The target is YoeB, an endoribonuclease from Staphylococcus. The binding site is a largely helical surface, with a hydrophobic stretch bordered by polar and charged side chains. The starting design is an 81-residue helical minibinder that faces it mainly with helices 2 and 3 and the loop between them.

Target sequence: MTQEINRNDEESAKQQRLLDNIFTNCLGKYPDYLNNQSDDNDIDKEGLEERKYLLKTAANREHLARCIRDYVNGGLVKVLVDESMLIDFTESANQDHTHFKSRNKELVEKFNKRVQQIKGNIPFDEDNKPVPLMVKRVKCGGFKSIAIDDIHRLVFKVVENRLIIVSCYYHTI

Starting binder sequence: SEEELIRMAERLEELADRMSPGEVFEAFMRLAYKYLASAGLLSPRLLELLQRVAKARSPEEFKERVKEFAREVIREARARQ

Co-folded model of the target and the binder:
């Protein structure tokens, strides 16, 4: 009885990993071959390069799989960002955010700025110069991505005027 | 629950042709994960149909194979009631 239950749990976990692999290759859109078609008029080379970058390391690929599973299963949490914005995060994205919020002030400042830019709030800097134009949003499958810095990406989706942060930290090997 | 699985699968089968391929894919993902959580395991037949969906070569073929998957979910869920 107990041994049989443990075997079913292991096979179920194996099948969940199979689903994760299938769905992560498309980043929330139908199979890669179909995503490379230009019949949408929005598929471009930048989107293909961003998908390659997001899936480049095994660690980040596994991280995105967890994020996508959280998103699909409704594993979202509401987080107060920059003391002013209530934003939905996947549980996996929130773990990373919680971790770097207290340990990397430069990263959290850049992250907060990107969230503000997505929501259309563009703060002026201290010397009253115009804030730089919004960082280019890259369409990568069923999600969008913008750079937080040279390494990290904010992967997100907007559903019914709500911002959902799928991933906000790039995991290296 | 089996009833929730059946409702999800029936909606997907009914609405797939009116949905974008991306919307169909998200609904398919939700159904597959929900089935696994509810039933504990995907049957050999559902695994076969899942692989056929993953190998679709056009939006039309993709939607048809997702509908085939959904019909099998309905059949199997009803058999468990």
């Amino acid at each position: 009885m107990t041994q049989e239950i443990n075997r079913n749990d292991e096979e179920s976990a194996k099948q969940q990993r199979l689903l994760d692999n299938i769905f992560t290759n498309c980043l929330g859109k139908y199979p890669d071959y179909l995503n490379n078609q230009s019949d949408d008029n929005d598929i471009d080379k930048e989107g293909l390069e961003e998908r390659k970058y997001l899936l480049k390391t095994a660690a980040n690929r596994e991280h995105l799989a967890r994020c996508i599973r959280d998103y699909v299963n409704g594993g979202l949490v509401k987080v107060l960002v920059d003391e002013s914005m209530l934003i939905d995060f996947t549980e996996s994205a929130n773990q990373d955010h919680t971790h770097f919020k207290s340990r990397n002030k430069e990263l959290v400042e850049k992250f907060n700025k990107r969230v503000q830019q997505i929501k259309g709030n563009i703060p002026f800097d201290e010397d009253n110069k115009p804030v730089p134009l919004m960082v280019k949003r890259v369409k990568c499958g069923g999600f969008k991505s913008i750079a937080i810095d040279d390494i990290h990406r904010l992967v997100f989706k907007v559903v019914e005027n709500r911002l959902i942060i799928v991933s906000c930290y790039y995991h290296t090997i | 629950s089996e009833e929730e699985l059946i409702r999800m699968a029936e909606r997907l089968e009914e609405l797939a042709d009116r949905m974008s391929p991306g919307e169909v894919f998200e609904a398919f993902m939700r159904l597959a994960y929900k089935y696994l959580a509810s039933a504990g395991l995907l049957s050999p037949r559902l695994l076969e149909l899942l692989q056929r969906v993953a190998k679709a070569r056009s939006p039309e073929e993709f939607k048809e194979r997702v509908k085939e998957f959904a019909r099998e979910v309905i059949r199997e869920a009803r058999a468990r009631q």

All structures and effects here are computed rather than measured, with each effect coming from a comparison of predicted interfaces. Every mutation is made in the binder and judged against the running best.

## Trial 1: R57E

R57E, in the loop after helix 3, is predicted to destabilize the complex. The arginine only grazes target Y33, and the glutamate finds no stable partner. Elsewhere, binder F28 loses target F23 and binder M29 loses target V72, while new packing forms on target L18, L19 and I22. These mixed changes offer no clear explanation.

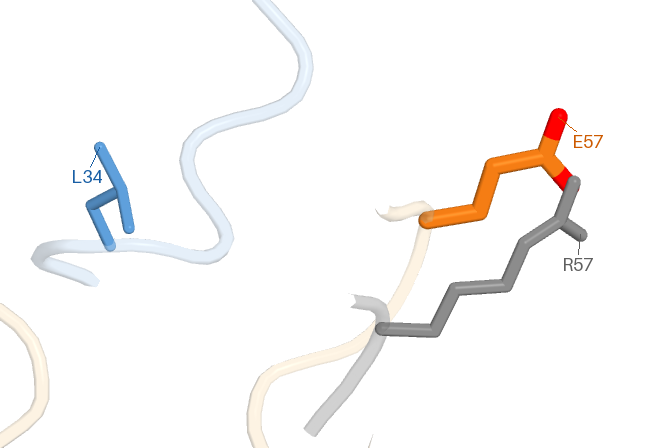
R57E near target L34, with the old side chain in gray, the new one in orange and target residues in blue. Throughout, dashed lines are the polar contacts of just the one model drawn; the text follows the consensus of the predictions, so the two can differ.

## Trial 2: Y33F

Y33F, in helix 2, is strongly disfavored by the calculation. The binder's tyrosine lies against target Q16, L19, F23, R69 and V72 and hydrogen-bonds to target D20. With phenylalanine, the binder cannot be placed reliably. Only the hydroxyl has been removed, which suggests that its bond to the aspartate helps anchor the ring.

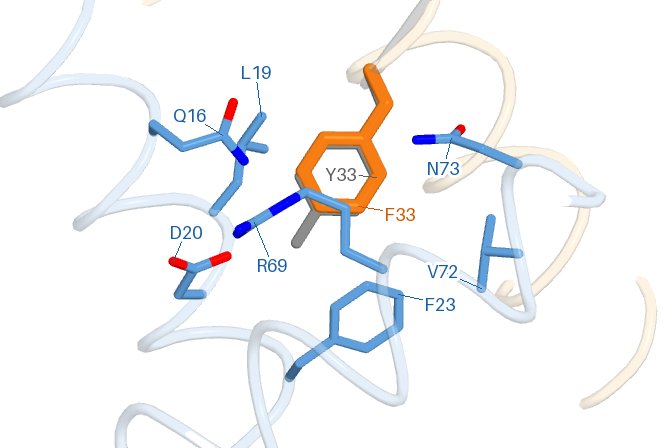
Y33F among target L19, D20, F23, R69 and V72.

## Trial 3: R30M

For R30M, also in helix 2, the predicted effect is strongly negative. The arginine rests on target V72, and the methionine variant has no dependable binding mode. Methionine could in principle cover a valine, so the arginine's charge or hydrogen-bonding ability may matter too.

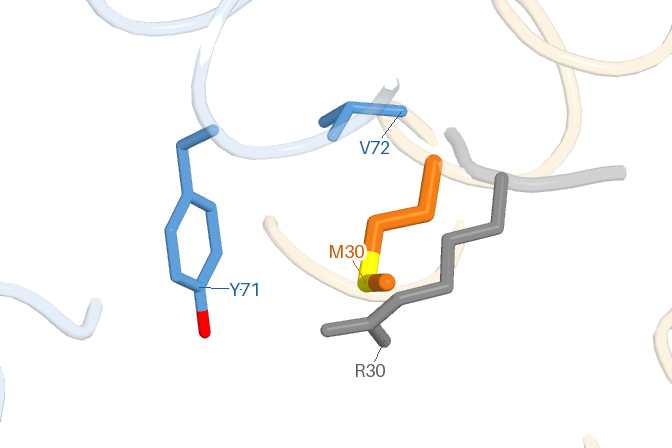
R30M beside target Y71 and V72.

## Trial 4: F25V

F25V leaves the modelled interaction essentially unchanged. In helix 2, the phenylalanine contacts target F23 and C26, whereas the valine contacts target C26 and Y30. One hydrophobic contact apparently substitutes for another in this pose. The starting design remains the running best.

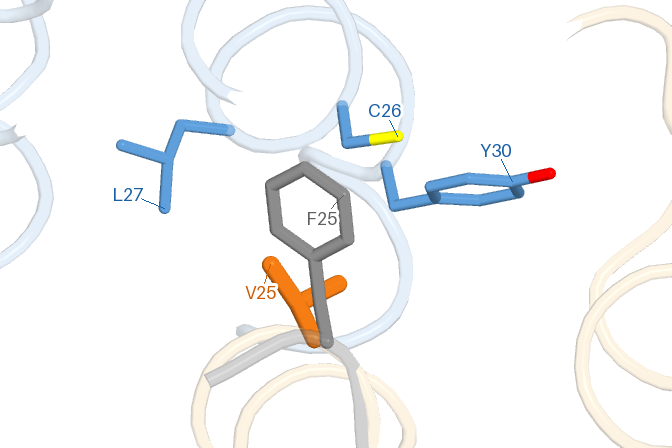
F25V near target C26, L27 and Y30, with the old binder superimposed on the new pose.

## Trial 5: Y33W

Y33W is expected to reduce affinity. The tryptophan keeps the tyrosine's packing on target L19, F23, R69 and V72 and adds N73, but gives up Q16 and the hydrogen bond to D20. Binder F28 also loses target F23. The larger ring seems to compensate only partly for the missing polar bond.

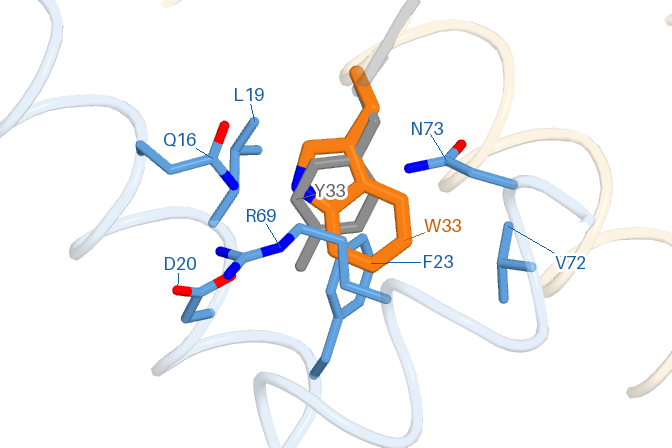
Y33W among target L19, D20, F23, R69, V72 and N73.

## Trial 6: P21W

P21W, at the start of helix 2, is predicted to stabilize the complex. The proline has no lasting contact, while the tryptophan spreads across target C26, L27, Y30 and Y33. Its broad ring probably helps by burying this hydrophobic and aromatic patch.

The pose shifts as well. Binder F25 gains target L27 and I68, and binder M29 gains target R69. Binder Y33 leaves target V72, and the backbone of binder G40 loses its hydrogen bond to target S12. The W21 design becomes the running best.

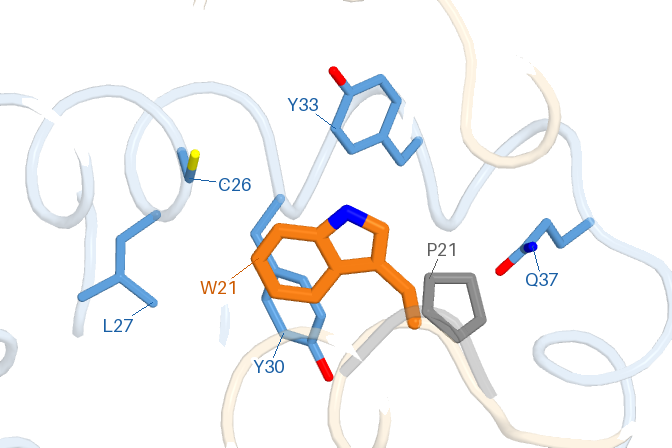
P21W with target C26, L27, Y30 and Y33, the old binder being overlaid on the new pose.

## Trial 7: E26A

With E26A, the modelled interaction gets much weaker. This helix 2 glutamate forms a salt bridge with target K157 in the starting design, but in the running best it only brushes target Y71, V72, F143 and K157. The alanine variant cannot be docked with confidence. Attraction to the lysine may still matter, although such light contacts do not account for the size of the effect.

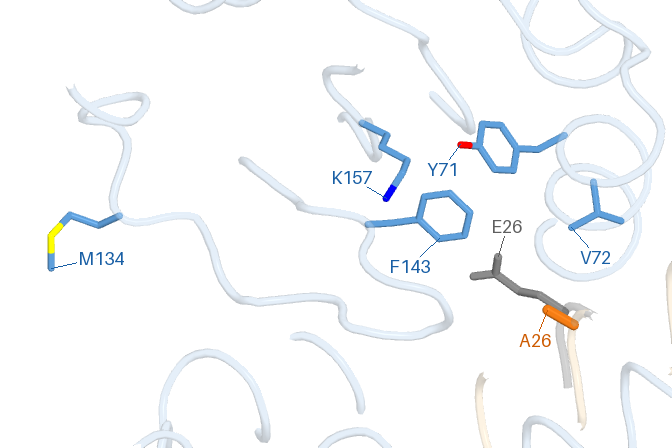
E26A near target Y71, V72, F143 and K157.

## Trial 8: S58N

S58N, in the loop before helix 4, is expected to reduce affinity sharply. The serine lightly touches target Y33, and the asparagine makes no persistent contact. Binder W21 loses target C26 and L27, and binder F25 loses target I68, while binder G40 and L41 gain contact with target S12. The cost may therefore be indirect, through poorer seating of helix 2.

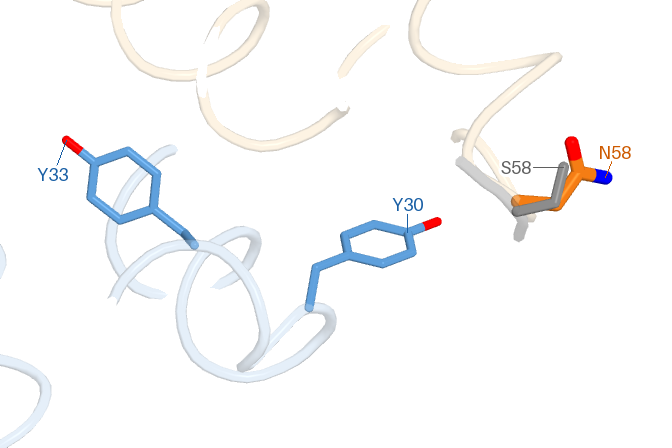
S58N near target Y30 and Y33.

## Trial 9: L42P

L42P is predicted to destabilize the complex severely. From the loop between helices 2 and 3, the leucine packs against target L19 and makes a backbone hydrogen bond to target Q15. The proline variant yields no trustworthy pose. Proline lacks an amide hydrogen, restricts the backbone and has a shorter reach, so it could disrupt both interactions.

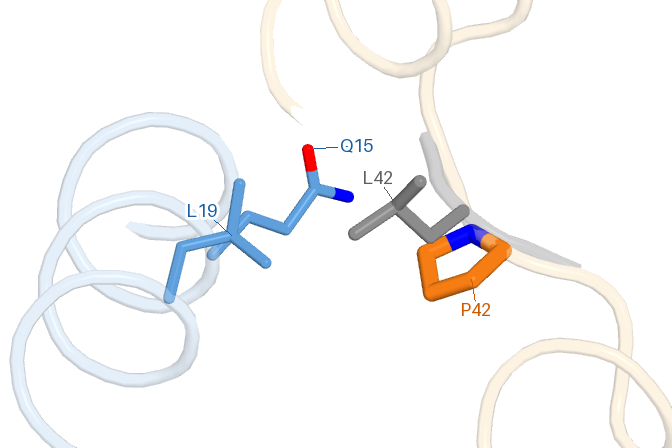
L42P beside target Q15 and L19.

## Trial 10: Y33R

The calculation strongly disfavors Y33R. In the running best, the binder's tyrosine contacts target L19, F23, R69 and N73 and hydrogen-bonds to both the side chain and backbone of target D20. With arginine, the placement of the binder becomes uncertain. Arginine could pair with the aspartate, but it lacks the aromatic ring and would bring positive charge near target R69. Together, the substitutions here suggest a need for both the ring and its hydroxyl.

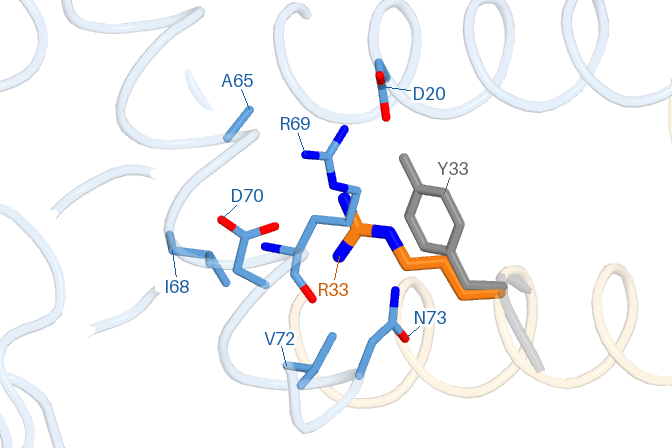
Y33R near target D20, I68, R69, V72 and N73, with the variant superimposed on the earlier design's pose.

## Trial 11: F25L

The predicted effect of F25L is negative. Leucine keeps the phenylalanine's contacts with target C26 and L27 but not those with F23 and I68. Binder W21 also loses target L27 and binder M29 loses target R69 and V72, although contacts with target S12 return. Since valine is tolerated in the starting design, the ring's reach may matter specifically in the pose adopted with W21.

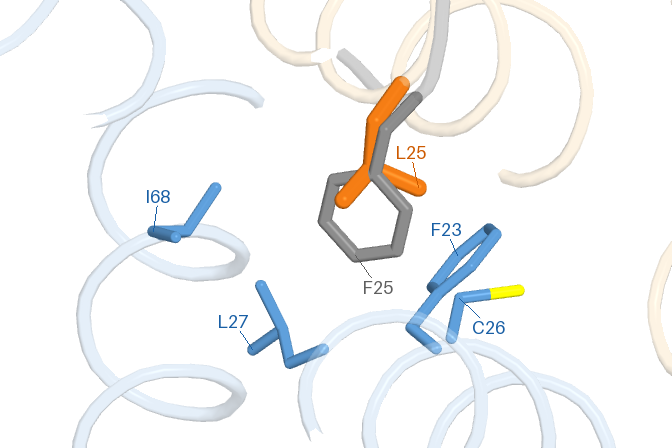
F25L with target F23, C26, L27 and I68.

## Trial 12: K63S

K63S, in helix 4, weakens the modelled interaction. Neither lysine nor serine holds a contact with the target in this comparison. Binder F25 loses target I68, and binder R30 comes close to the similarly charged target K157. These changes could be costly, but their link to the mutation is unclear.

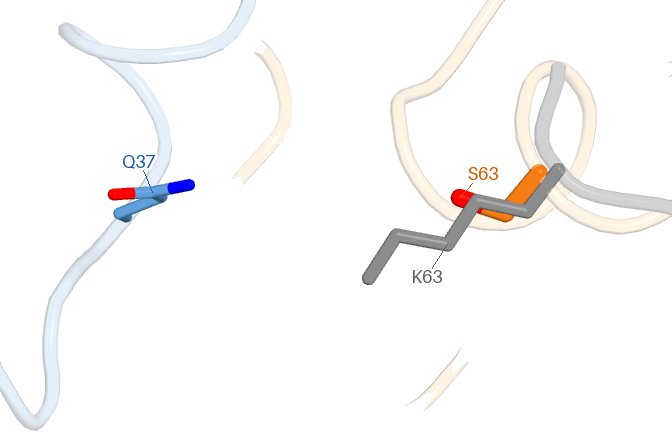
K63S near target Q37.

## Trial 13: F28L

F28L, in helix 2, is expected to enhance affinity greatly. Both side chains sit against target F23, so the visible differences lie elsewhere. Binder L47 gains target L18 and binder Q51 gains target I22, while binder F25, M29 and L50 lose target I68, V72 and L19, respectively. The smaller leucine may let helix 3 settle more favorably, though the contacts only partly explain so large a gain. The design with W21 and L28 becomes the running best.

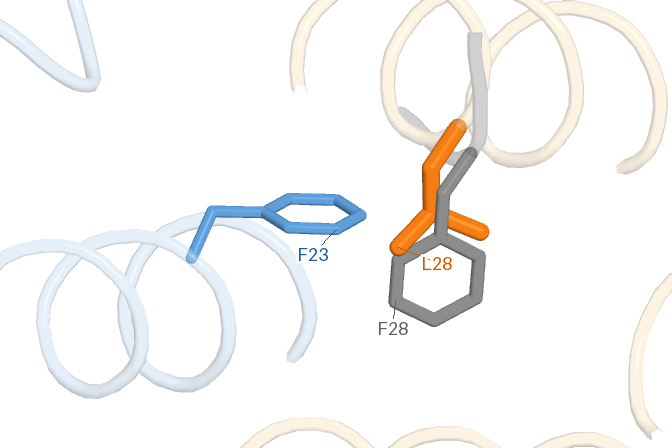
F28L beside target F23.

## Trial 14: F25Q

F25Q is disfavored by the calculation. The glutamine retains target C26 and reaches C140, but loses F23 and L27. Binder W21 gives up target C26, L27 and Y33 and picks up K139, while binder E26 gains packing and a hydrogen bond with target Y71. As with leucine at this position, W21 loses part of its patch, suggesting that F25 helps keep it seated.

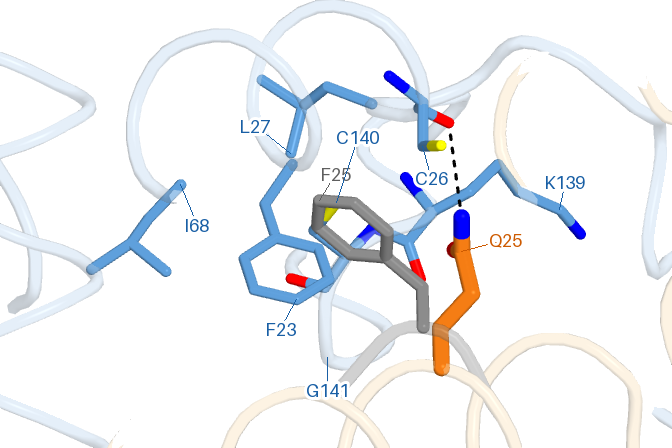
F25Q near target F23, C26, L27, K139 and C140.

## Trial 15: E64R

E64R, a charge reversal in helix 4, has a negative predicted effect. Neither residue engages the target, and the only contact lost is between binder Y33 and target N73. The interface does little to explain this result.

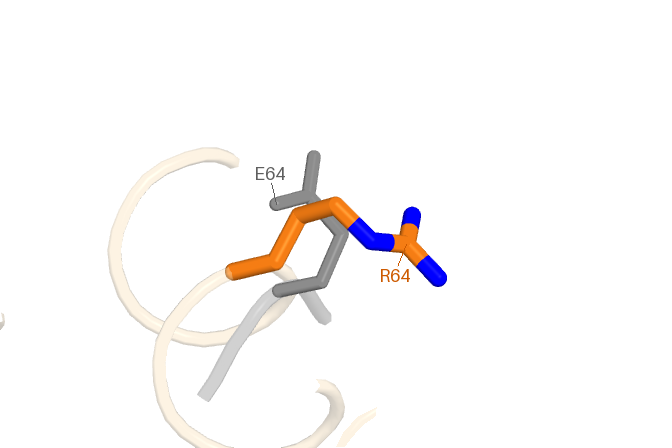
E64R, with no target residue close enough to be drawn.

## Trial 16: Q51E

With Q51E in helix 3, the modelled interaction gets weaker. The glutamine lies on target I22, whereas the glutamate only skims target L18. A charge is probably harder to accommodate beside these nonpolar residues. Binder W21 also trades target C26 and L27 for L34, and binder M29 loses target R69. Renewed contacts with target V72 and S12 do not appear to compensate.

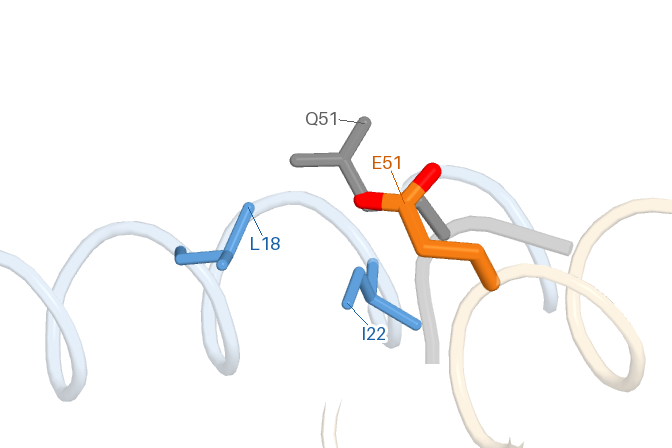
Q51E beside target L18 and I22.

## Trial 17: L36M

L36M, in helix 2, is predicted to destabilize the complex substantially. Leucine fits against target Q15, Q16 and L19, but methionine keeps only Q15. Binder Y33 loses its bond to the backbone of target D20, and binder F25 and M29 lose target L27 and R69, though binder L41 gains target S12. The branched leucine seems to fill this spot better than a flexible, linear side chain.

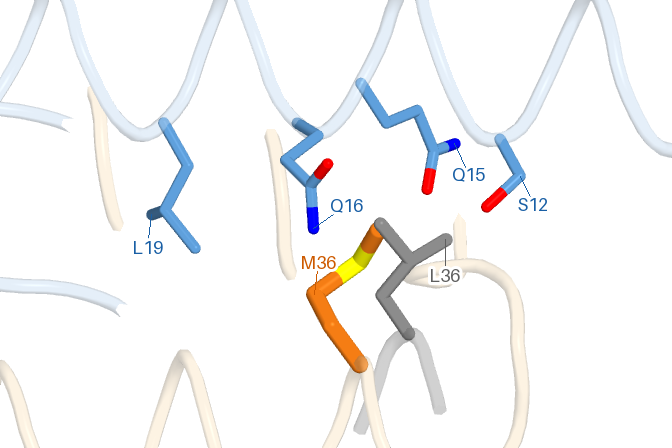
L36M with target S12, Q15, Q16 and L19.

## The resulting design

The overall best carries P21W and F28L. Its interface is confidently predicted, and it is expected to bind much more strongly than the starting design.

Final binder sequence: SEEELIRMAERLEELADRMSWGEVFEALMRLAYKYLASAGLLSPRLLELLQRVAKARSPEEFKERVKEFAREVIREARARQ

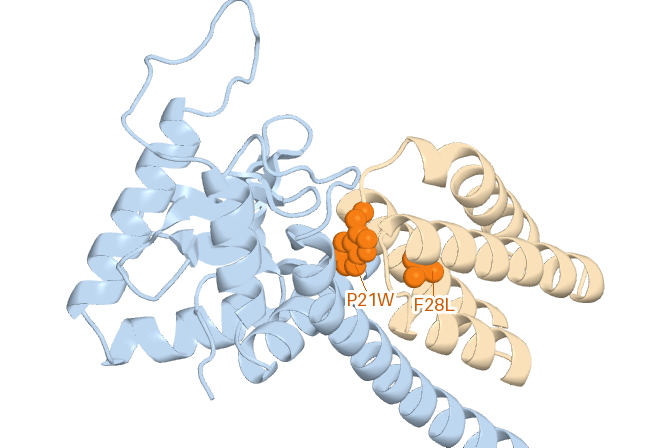
The whole final complex, with the target in pale blue, the binder in pale orange and the side chains that differ from the start as orange spheres.

## What the target wants

The predictions favor a binder whose helix 2 covers the hydrophobic surface around target F23. They prefer tryptophan at binder position 21, over target C26, L27, Y30 and Y33, supported by phenylalanine at 25. Leucine is preferred to phenylalanine at 28, against target F23, and to methionine at 36, against target Q15, Q16 and L19. Binder position 33 is best served by tyrosine, which combines aromatic packing with hydrogen bonds to target D20.

Around this core, the calculations favor keeping binder E26 paired with target K157, R30 on target V72, L42 against target Q15 and L19, and a neutral Q51 on target I22. They argue against proline at 42, against removing the charges at 26 and 30, and against changes that pull W21 off its patch. Binder positions 57, 58, 63 and 64 also deserve caution: each has little or no target contact when mutated, yet each substitution is predicted to weaken binding, and K63 forms a salt bridge with target D39 in the final model.